# Nanobody mutations against a Pacificimonas flava TonB C-terminal domain protein

The surface covered by this nanobody (VHH) comprised a helix carrying both acidic and hydrophobic side chains, a neighboring β-strand, and short loops beside them. It belongs to a TonB C-terminal domain-containing protein from Pacificimonas flava, of which the sequence below may be a single domain. All structures and changes in binding were computed, and none was measured.

Target: MLMVAPAVLAWAGPVKAAWRERAVSHIVSHQVMPRSAELRGVSCRTNLTITVDGNGLVTRYDVAPRCSSDILARATDDLMLTLPQFPPPPQRKGGTAVLPISWPPTG

Starting nanobody: EVQLVESGGGLVQTGGSLRLSCTASGSLFNFDPMGWYRQVPGTQYELVAGILSGGYTIYEDSVKGRFTISRDNAKNTLYLQMNSLKPEDTGMYYCAGRDRSGNPYSWGQGTQVTVSS

Predicted starting complex, target first:
Amino acid sequence: MLMVAPAVLAWAGPVKAAWRERAVSHIVSHQVMPRSAELRGVSCRTNLTITVDGNGLVTRYDVAPRCSSDILARATDDLMLTLPQFPPPPQRKGGTAVLPISWPPTG
Amino acid sequence: EVQLVESGGGLVQTGGSLRLSCTASGSLFNFDPMGWYRQVPGTQYELVAGILSGGYTIYEDSVKGRFTISRDNAKNTLYLQMNSLKPEDTGMYYCAGRDRSGNPYSWGQGTQVTVSS
Repeated sequence: MLMVAPAVLAWAGPVKAAWRERAVSHIVSHQVMPRSAELRGVSCRTNLTITVDGNGLVTRYDVAPRCSSDILARATDDLMLTLPQFPPPPQRKGGTAVLPISWPPTG
Repeated sequence: EVQLVESGGGLVQTGGSLRLSCTASGSLFNFDPMGWYRQVPGTQYELVAGILSGGYTIYEDSVKGRFTISRDNAKNTLYLQMNSLKPEDTGMYYCAGRDRSGNPYSWGQGTQVTVSS
């Protein structure tokens, strides 16, 4: 029986911050700012809530709040389709994490 | 929650062809984007082919010219036509997509593709 644990990753300091930092860096390194969004000067800051398994495979995600720019909302979903698997979570324990997403990407 | 179910895998010789199907329990036209992933045991999942928002298709470099992704919304089915198969195409193939109505990303159990020398 598959059980989904809403808060499996209990982060308590720099070690867990390092994985979260790697996860955000993984996202940033694969973001491509749409040219049409650049030309229109739109931006978005939102949160990606992900559920990952012990190997770092995303099995569920949600973006809240939805980007007000439809271009950037679609870009976020396209990113999640194309994003390579995350590094494995600590102790290979799957769970849910909240990662900031920014368009244009910071960093 | 909409389910995606993969089928069409099997054992085929090098140079052969297979057509994978991914059928949605709901309406497929609400999925945007969608794609096919594969995993060789002990490795990470790799996107093989995708239909991005707006209908734009993308392919992993190693399958370009050999694989074709398509969908038929009337049949609620996403396809992957695989031609000129090679042993390195061996793996479990999964389809995935996000329903634009806000449902979670769905994965099936996959369909096995085995390409013999």

Numbering is sequential along each chain and follows no antibody scheme. In the starting model, CDR1 and CDR2 lay against the target's helix (R74 to T82), and CDR3 against its strand (T59 to D62). Framework residues Y37, Q44, Y45, L47 and W107 covered the end of the helix and the target's loop residues L57, V58 and Q85. Each mutant was built on and compared with the template, meaning the best design up to that point.

## 1. P104E

P104, in the binder's CDR3, rested against R60 on the target's strand. Next to the starting design, the P104E mutant was predicted to bind better, and it became the template.

The glutamate only grazed target T59 and R60, but its neighbors formed backbone-to-backbone hydrogen bonds: binder N103 with target Y61, and binder Y105 with target T59. Removing proline's ring probably freed CDR3 to pair with the strand. A negative charge near the target's arginine may also have helped.

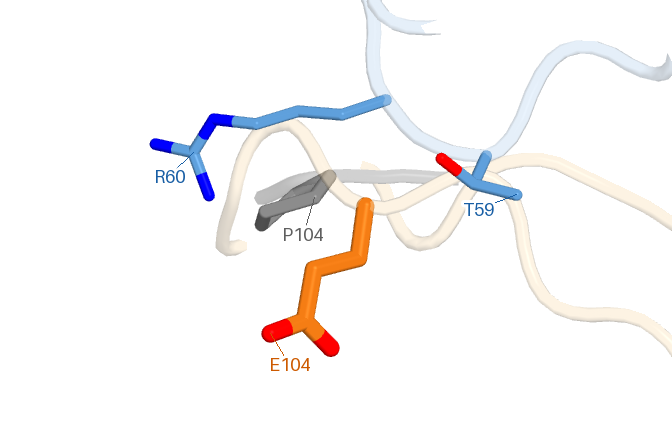
P104E beside target T59 and R60, with the old side chain in gray, the new one in orange and target residues in blue. The close-ups each come from a single predicted structure, whose polar contacts are dashed; only those that persist from model to model count as bonds in the text.

## 2. P33Q

P33, in CDR1, sat against D77 and L81 on the target's helix. When P33Q was introduced, the predicted complex was much weaker.

The glutamine hydrogen-bonded to target Y61 and the backbone of target D77, and still touched L81. However, binder Y37 lost its packing against target L81, and binder N103 lost contact with target D62. The new bonds apparently could not replace the fit of a compact, rigid ring.

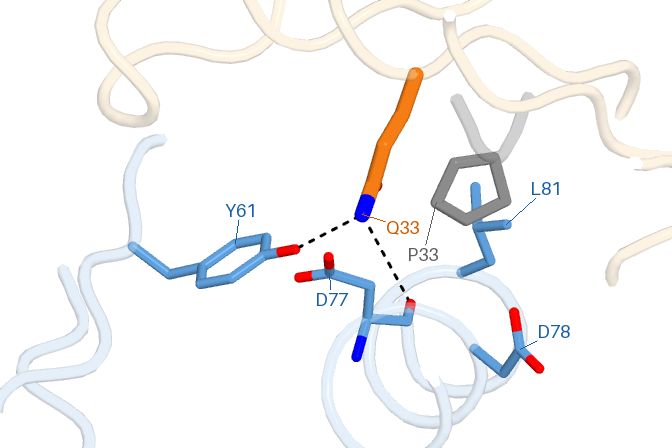
P33Q with target Y61, D77, D78 and L81.

## 3. Y56R

Y56, in CDR2, had no persistent contact with the target. Taken on its own, Y56R appeared binding-neutral in the prediction, and it was not kept.

The arginine found no partner either, as suits a position outside the interface. The backbone bond between binder Y105 and target T59 disappeared without evident cost.

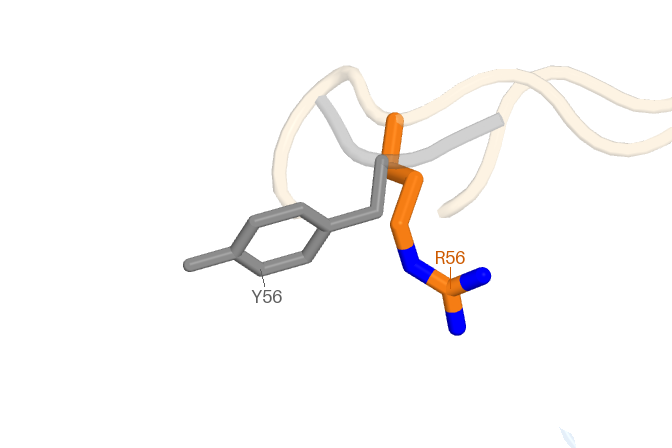
Y56R, with no target residue near enough to be drawn.

## 4. G102S

G102, in CDR3, did not touch the target consistently. Compared with the template, the G102S mutant was predicted to bind worse.

The serine's backbone hydrogen-bonded to target R60, but contacts shifted across the interface. Binder Y37, Y45 and L52 gained packing, while binder L47 left target T82, binder S53 left target R74, and binder Y45 lost its backbone bond to target Q85. Glycine may have allowed a loop shape that serine strains, though the contacts did not settle the cause.

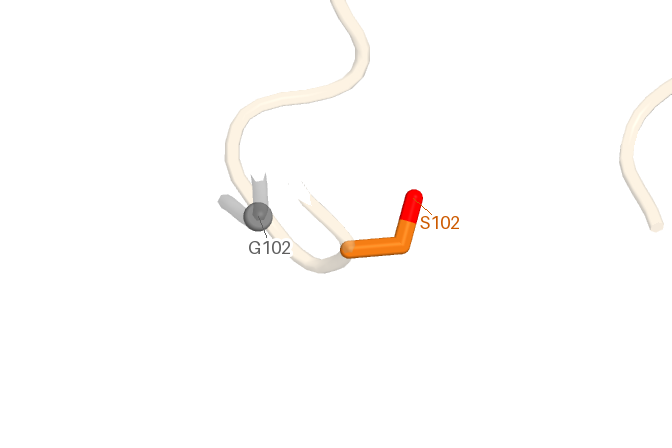
G102S, with no target residue within drawing range.

## 5. R98L

In the template, R98 of CDR3 lay against target Y61 and formed a salt bridge with target D77. With R98L in place, the modelled complex was weaker.

The leucine touched D77 but could not pair with its charge, and binder R100 took over the salt bridge. The backbone bonds from CDR3 to target T59 and Y61 were lost. The arginine's long side chain probably helped seat the loop between helix and strand.

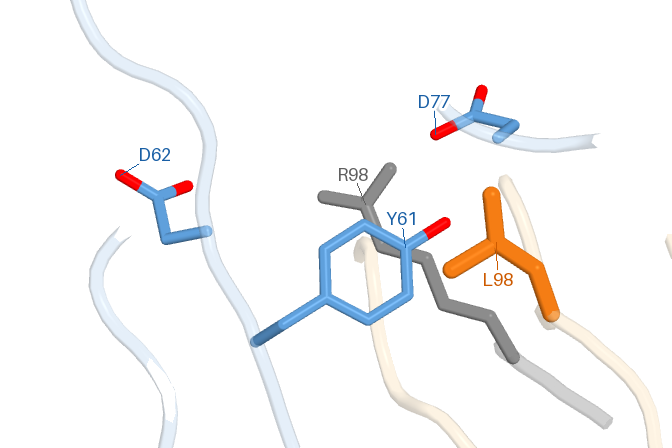
R98L with target Y61, D62 and D77.

## 6. L52D

L52, in CDR2, leaned on D78 of the target's helix. On its own, L52D was predicted to disfavor binding strongly.

The mutant could not be placed reliably on the target, so its contacts were unknown. Replacing a hydrophobic side chain with a carboxylate next to the target's aspartate would be expected to remove packing and add repulsion.

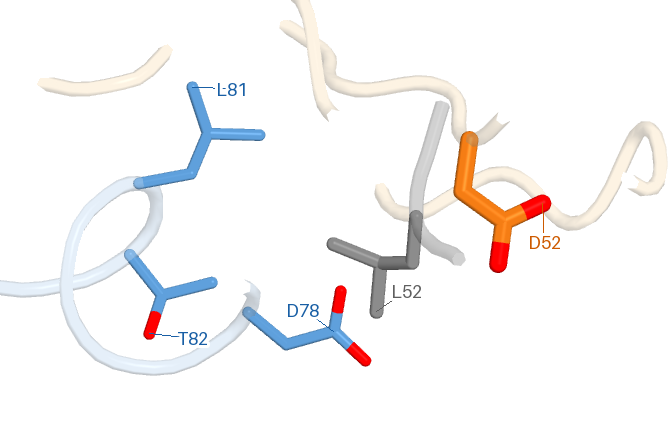
L52D laid onto the template's pose, with target D78, L81 and T82.

## 7. R98G

This mutation removed the side chain of binder R98, which contacted target Y61 and D77. Relative to the template, the R98G mutant was predicted to bind far worse.

No dependable binding arrangement emerged. Leucine had at least supplied some bulk, whereas glycine offered neither bulk nor charge and may have loosened CDR3, which could explain the larger penalty.

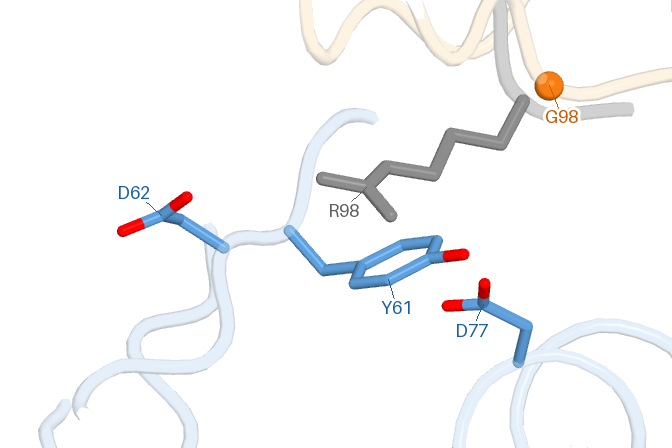
R98G with target Y61, D62 and D77.

## 8. S53G

S53, in CDR2, touched target R74 and hydrogen-bonded to target D78 through both its backbone and its hydroxyl. When S53G was introduced, the computed complex was far weaker.

The nanobody adopted a different pose, with the glycine only brushing target V58 and T59. The serine's grip on the aspartate probably helped fix the nanobody's orientation on the helix.

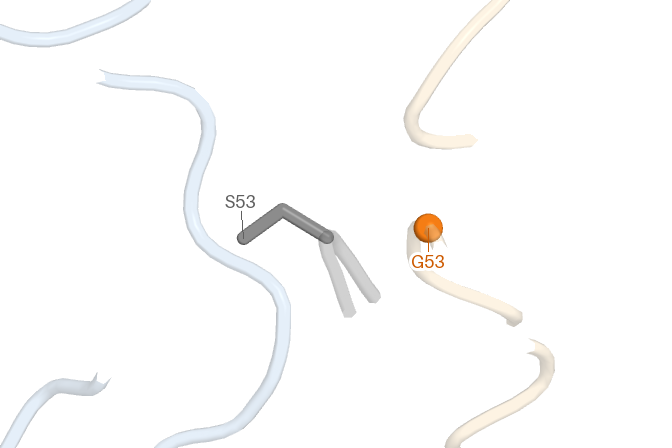
S53G with the old binder laid onto the new pose, and no target residue close enough to be drawn.

## 9. S53Y

Binder S53, whose hydroxyl bonded to target D78 next to R74, was here changed to tyrosine. Taken alone, S53Y appeared strongly unfavorable to predicted binding.

The tyrosine kept the contact with R74 and the backbone bond to D78, but the side-chain bond was gone. CDR3 also lost its backbone pairing with the target's strand. Tyrosine's hydroxyl presumably sat too far from the backbone to stand in for serine's.

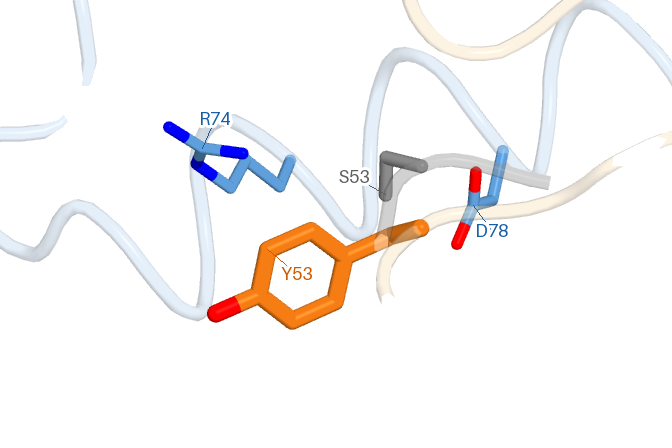
S53Y with target R74 and D78.

## 10. G35M

G35, in CDR1, made only glancing contact with target L81. Next to the template, the G35M mutant was predicted to bind much worse.

Its position on the target was too uncertain to read contacts from. The glycine's light contact need not have meant spare room: lacking a side chain, it probably left the space that the target's leucine occupied.

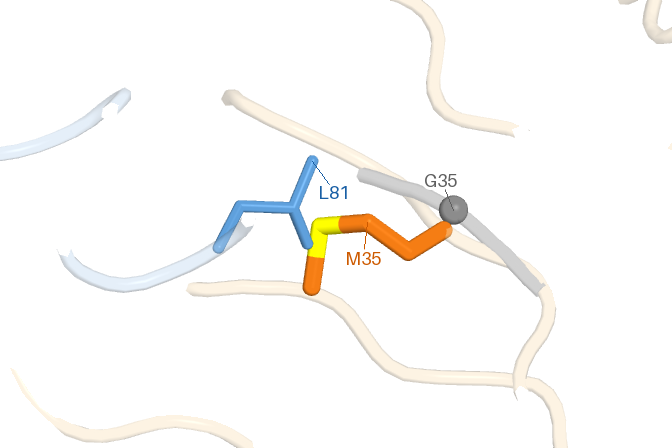
G35M laid onto the template's pose, with target L81.

## 11. G35E

Binder G35, just within reach of target L81, was changed to glutamate. With G35E introduced, the predicted complex was far weaker.

Again no reliable pose was found. Burying a charge beside a leucine would be costly, but uncharged methionine had also fared badly, so crowding was the likelier shared cause.

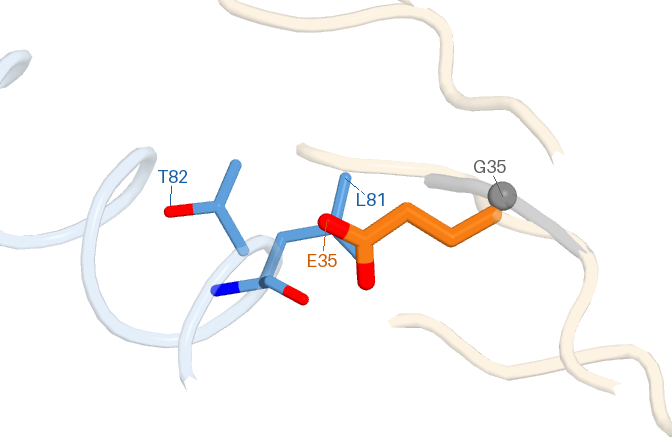
G35E laid onto the template's pose, with target L81 and T82.

## 12. P33E

Binder P33, whose ring lay on target D77 and L81, was replaced by glutamate. By itself, P33E was predicted to be highly unfavorable to binding.

The modelling gave no trustworthy complex. Like glutamine, glutamate gave up the ring for a long polar side chain, and it would also have put negative charge near target D77 and D78.

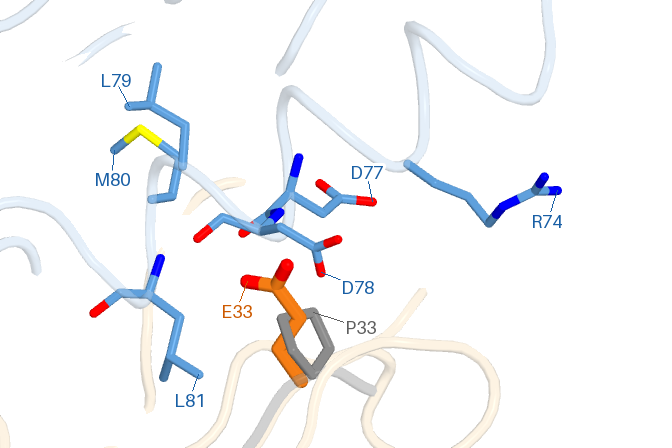
P33E laid onto the template's pose, with target helix residues including D77, D78 and L81.

## 13. S53K

Lysine replaced binder S53, which contacted target R74 and D78. Against the template, the S53K mutant was predicted to bind worse.

Although opposite in charge to D78, the lysine made no lasting contact with the target. Binder L52 slid from target D78 to D77, and framework contacts around target Q85 were rearranged. Together with glycine and tyrosine, this suggested that the site needed a short hydrogen-bond donor.

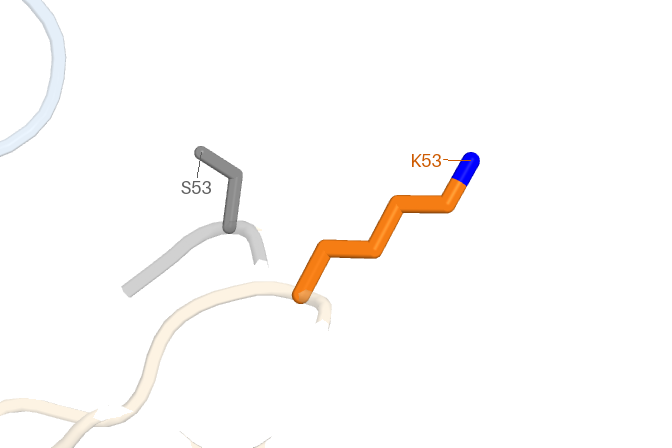
S53K with the old binder laid onto the new pose, and no target residue near enough to be shown.

## 14. G50S

G50, in CDR2, lightly touched target L81. When G50S was introduced, the modelled complex was much weaker.

The serine grazed target L81 and T82. CDR3 lost its backbone bonds to the target's strand, and binder R100 came close to the like-charged target R74. Even a small side chain here may have nudged the nanobody out of alignment.

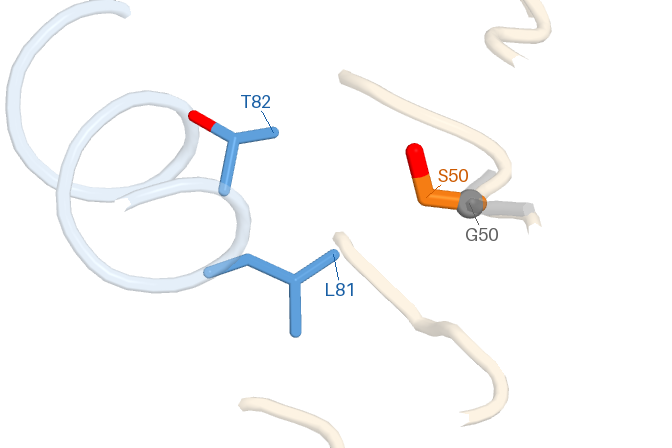
G50S with target L81 and T82.

## 15. Y105F

Y105, in CDR3, lay against target V58, T59 and Y61, with its backbone bonded to T59. Taken on its own, Y105F appeared to favor binding in the prediction, and the mutant became the template.

The phenylalanine kept those contacts and also reached target L81 and P84. Binder Y37 and W107 gained packing on P84, and binder R100 formed a salt bridge with target D77. Without the hydroxyl, the ring probably settled more easily into the hydrophobic patch between strand and helix.

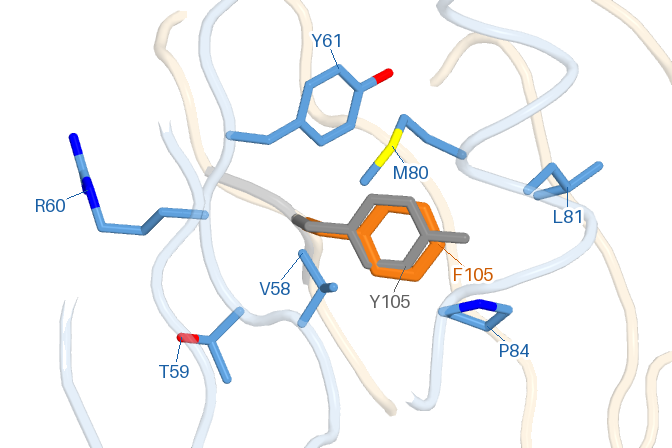
Y105F among target residues including V58, T59, Y61, L81 and P84.

## 16. P33N

In the new template, binder P33 still rested on target D77 and L81. Next to that template, the P33N mutant was predicted to bind worse.

The asparagine hydrogen-bonded to target D78 and the backbone of D77, and kept touching L81, but binder R100 lost its salt bridge to D77. As with glutamine, added hydrogen bonds seemed not to make up for proline's shape and rigidity.

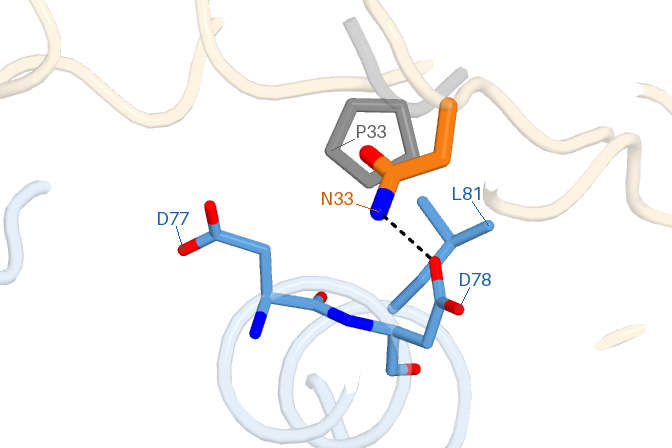
P33N with target D77, D78 and L81.

## 17. N103Q

N103, in CDR3, paired its backbone with that of target Y61 and touched target D62. When N103Q was introduced, the predicted complex was about as tight as before, and the template stayed unchanged.

The glutamine preserved both interactions and added a hydrogen bond to target R60. That bond may have competed with water and so gained little, while the backbone pairing tolerated either amide.

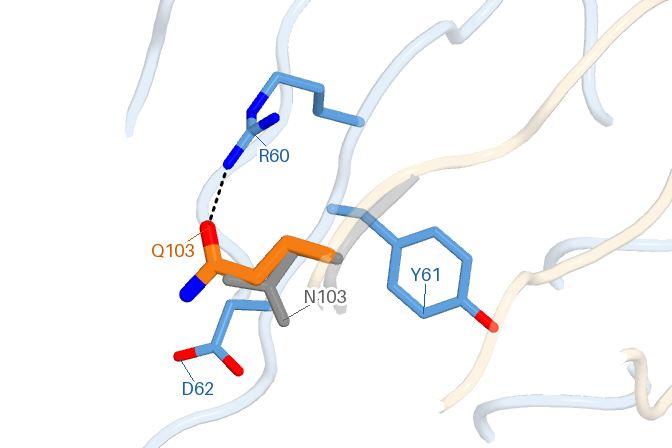
N103Q with target R60, Y61 and D62.

## The best design and what the target wants

The best design carried P104E+Y105F and was predicted to bind far better than the starting nanobody. Its interface was modelled with confidence and included a salt bridge between binder E104 and target R60.

Final nanobody: EVQLVESGGGLVQTGGSLRLSCTASGSLFNFDPMGWYRQVPGTQYELVAGILSGGYTIYEDSVKGRFTISRDNAKNTLYLQMNSLKPEDTGMYYCAGRDRSGNEFSWGQGTQVTVSS

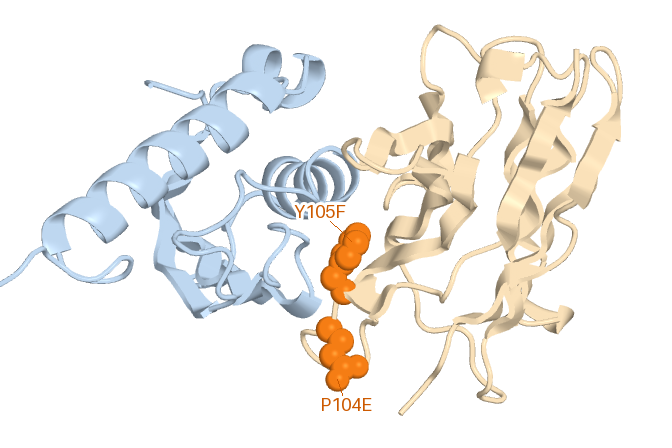
The whole final complex, with the target in pale blue, the binder in pale orange and the mutated side chains as orange spheres.

Along the target's strand, the predictions favored a CDR3 able to pair its backbone with T59 and Y61, with glutamate rather than proline at binder position 104. At binder position 105 they favored phenylalanine, filling the patch formed by target V58, Y61, L81 and P84. Framework Y37, Y45 and W107 covered the edge of this region, though they were never varied.

On the helix, they favored binder R98 paired with target D77, the short hydroxyl of binder S53 on target D78, and nonpolar packing from binder P33 and L52. Glycine was preferred at binder positions 35 and 50, over target L81, and at 102 in the CDR3 loop. Positions 56 and 103 each tolerated the one substitution tried.

The predictions argued against acidic side chains near target D77 and D78, added bulk over target L81, and giving up a close fit for extra hydrogen bonds.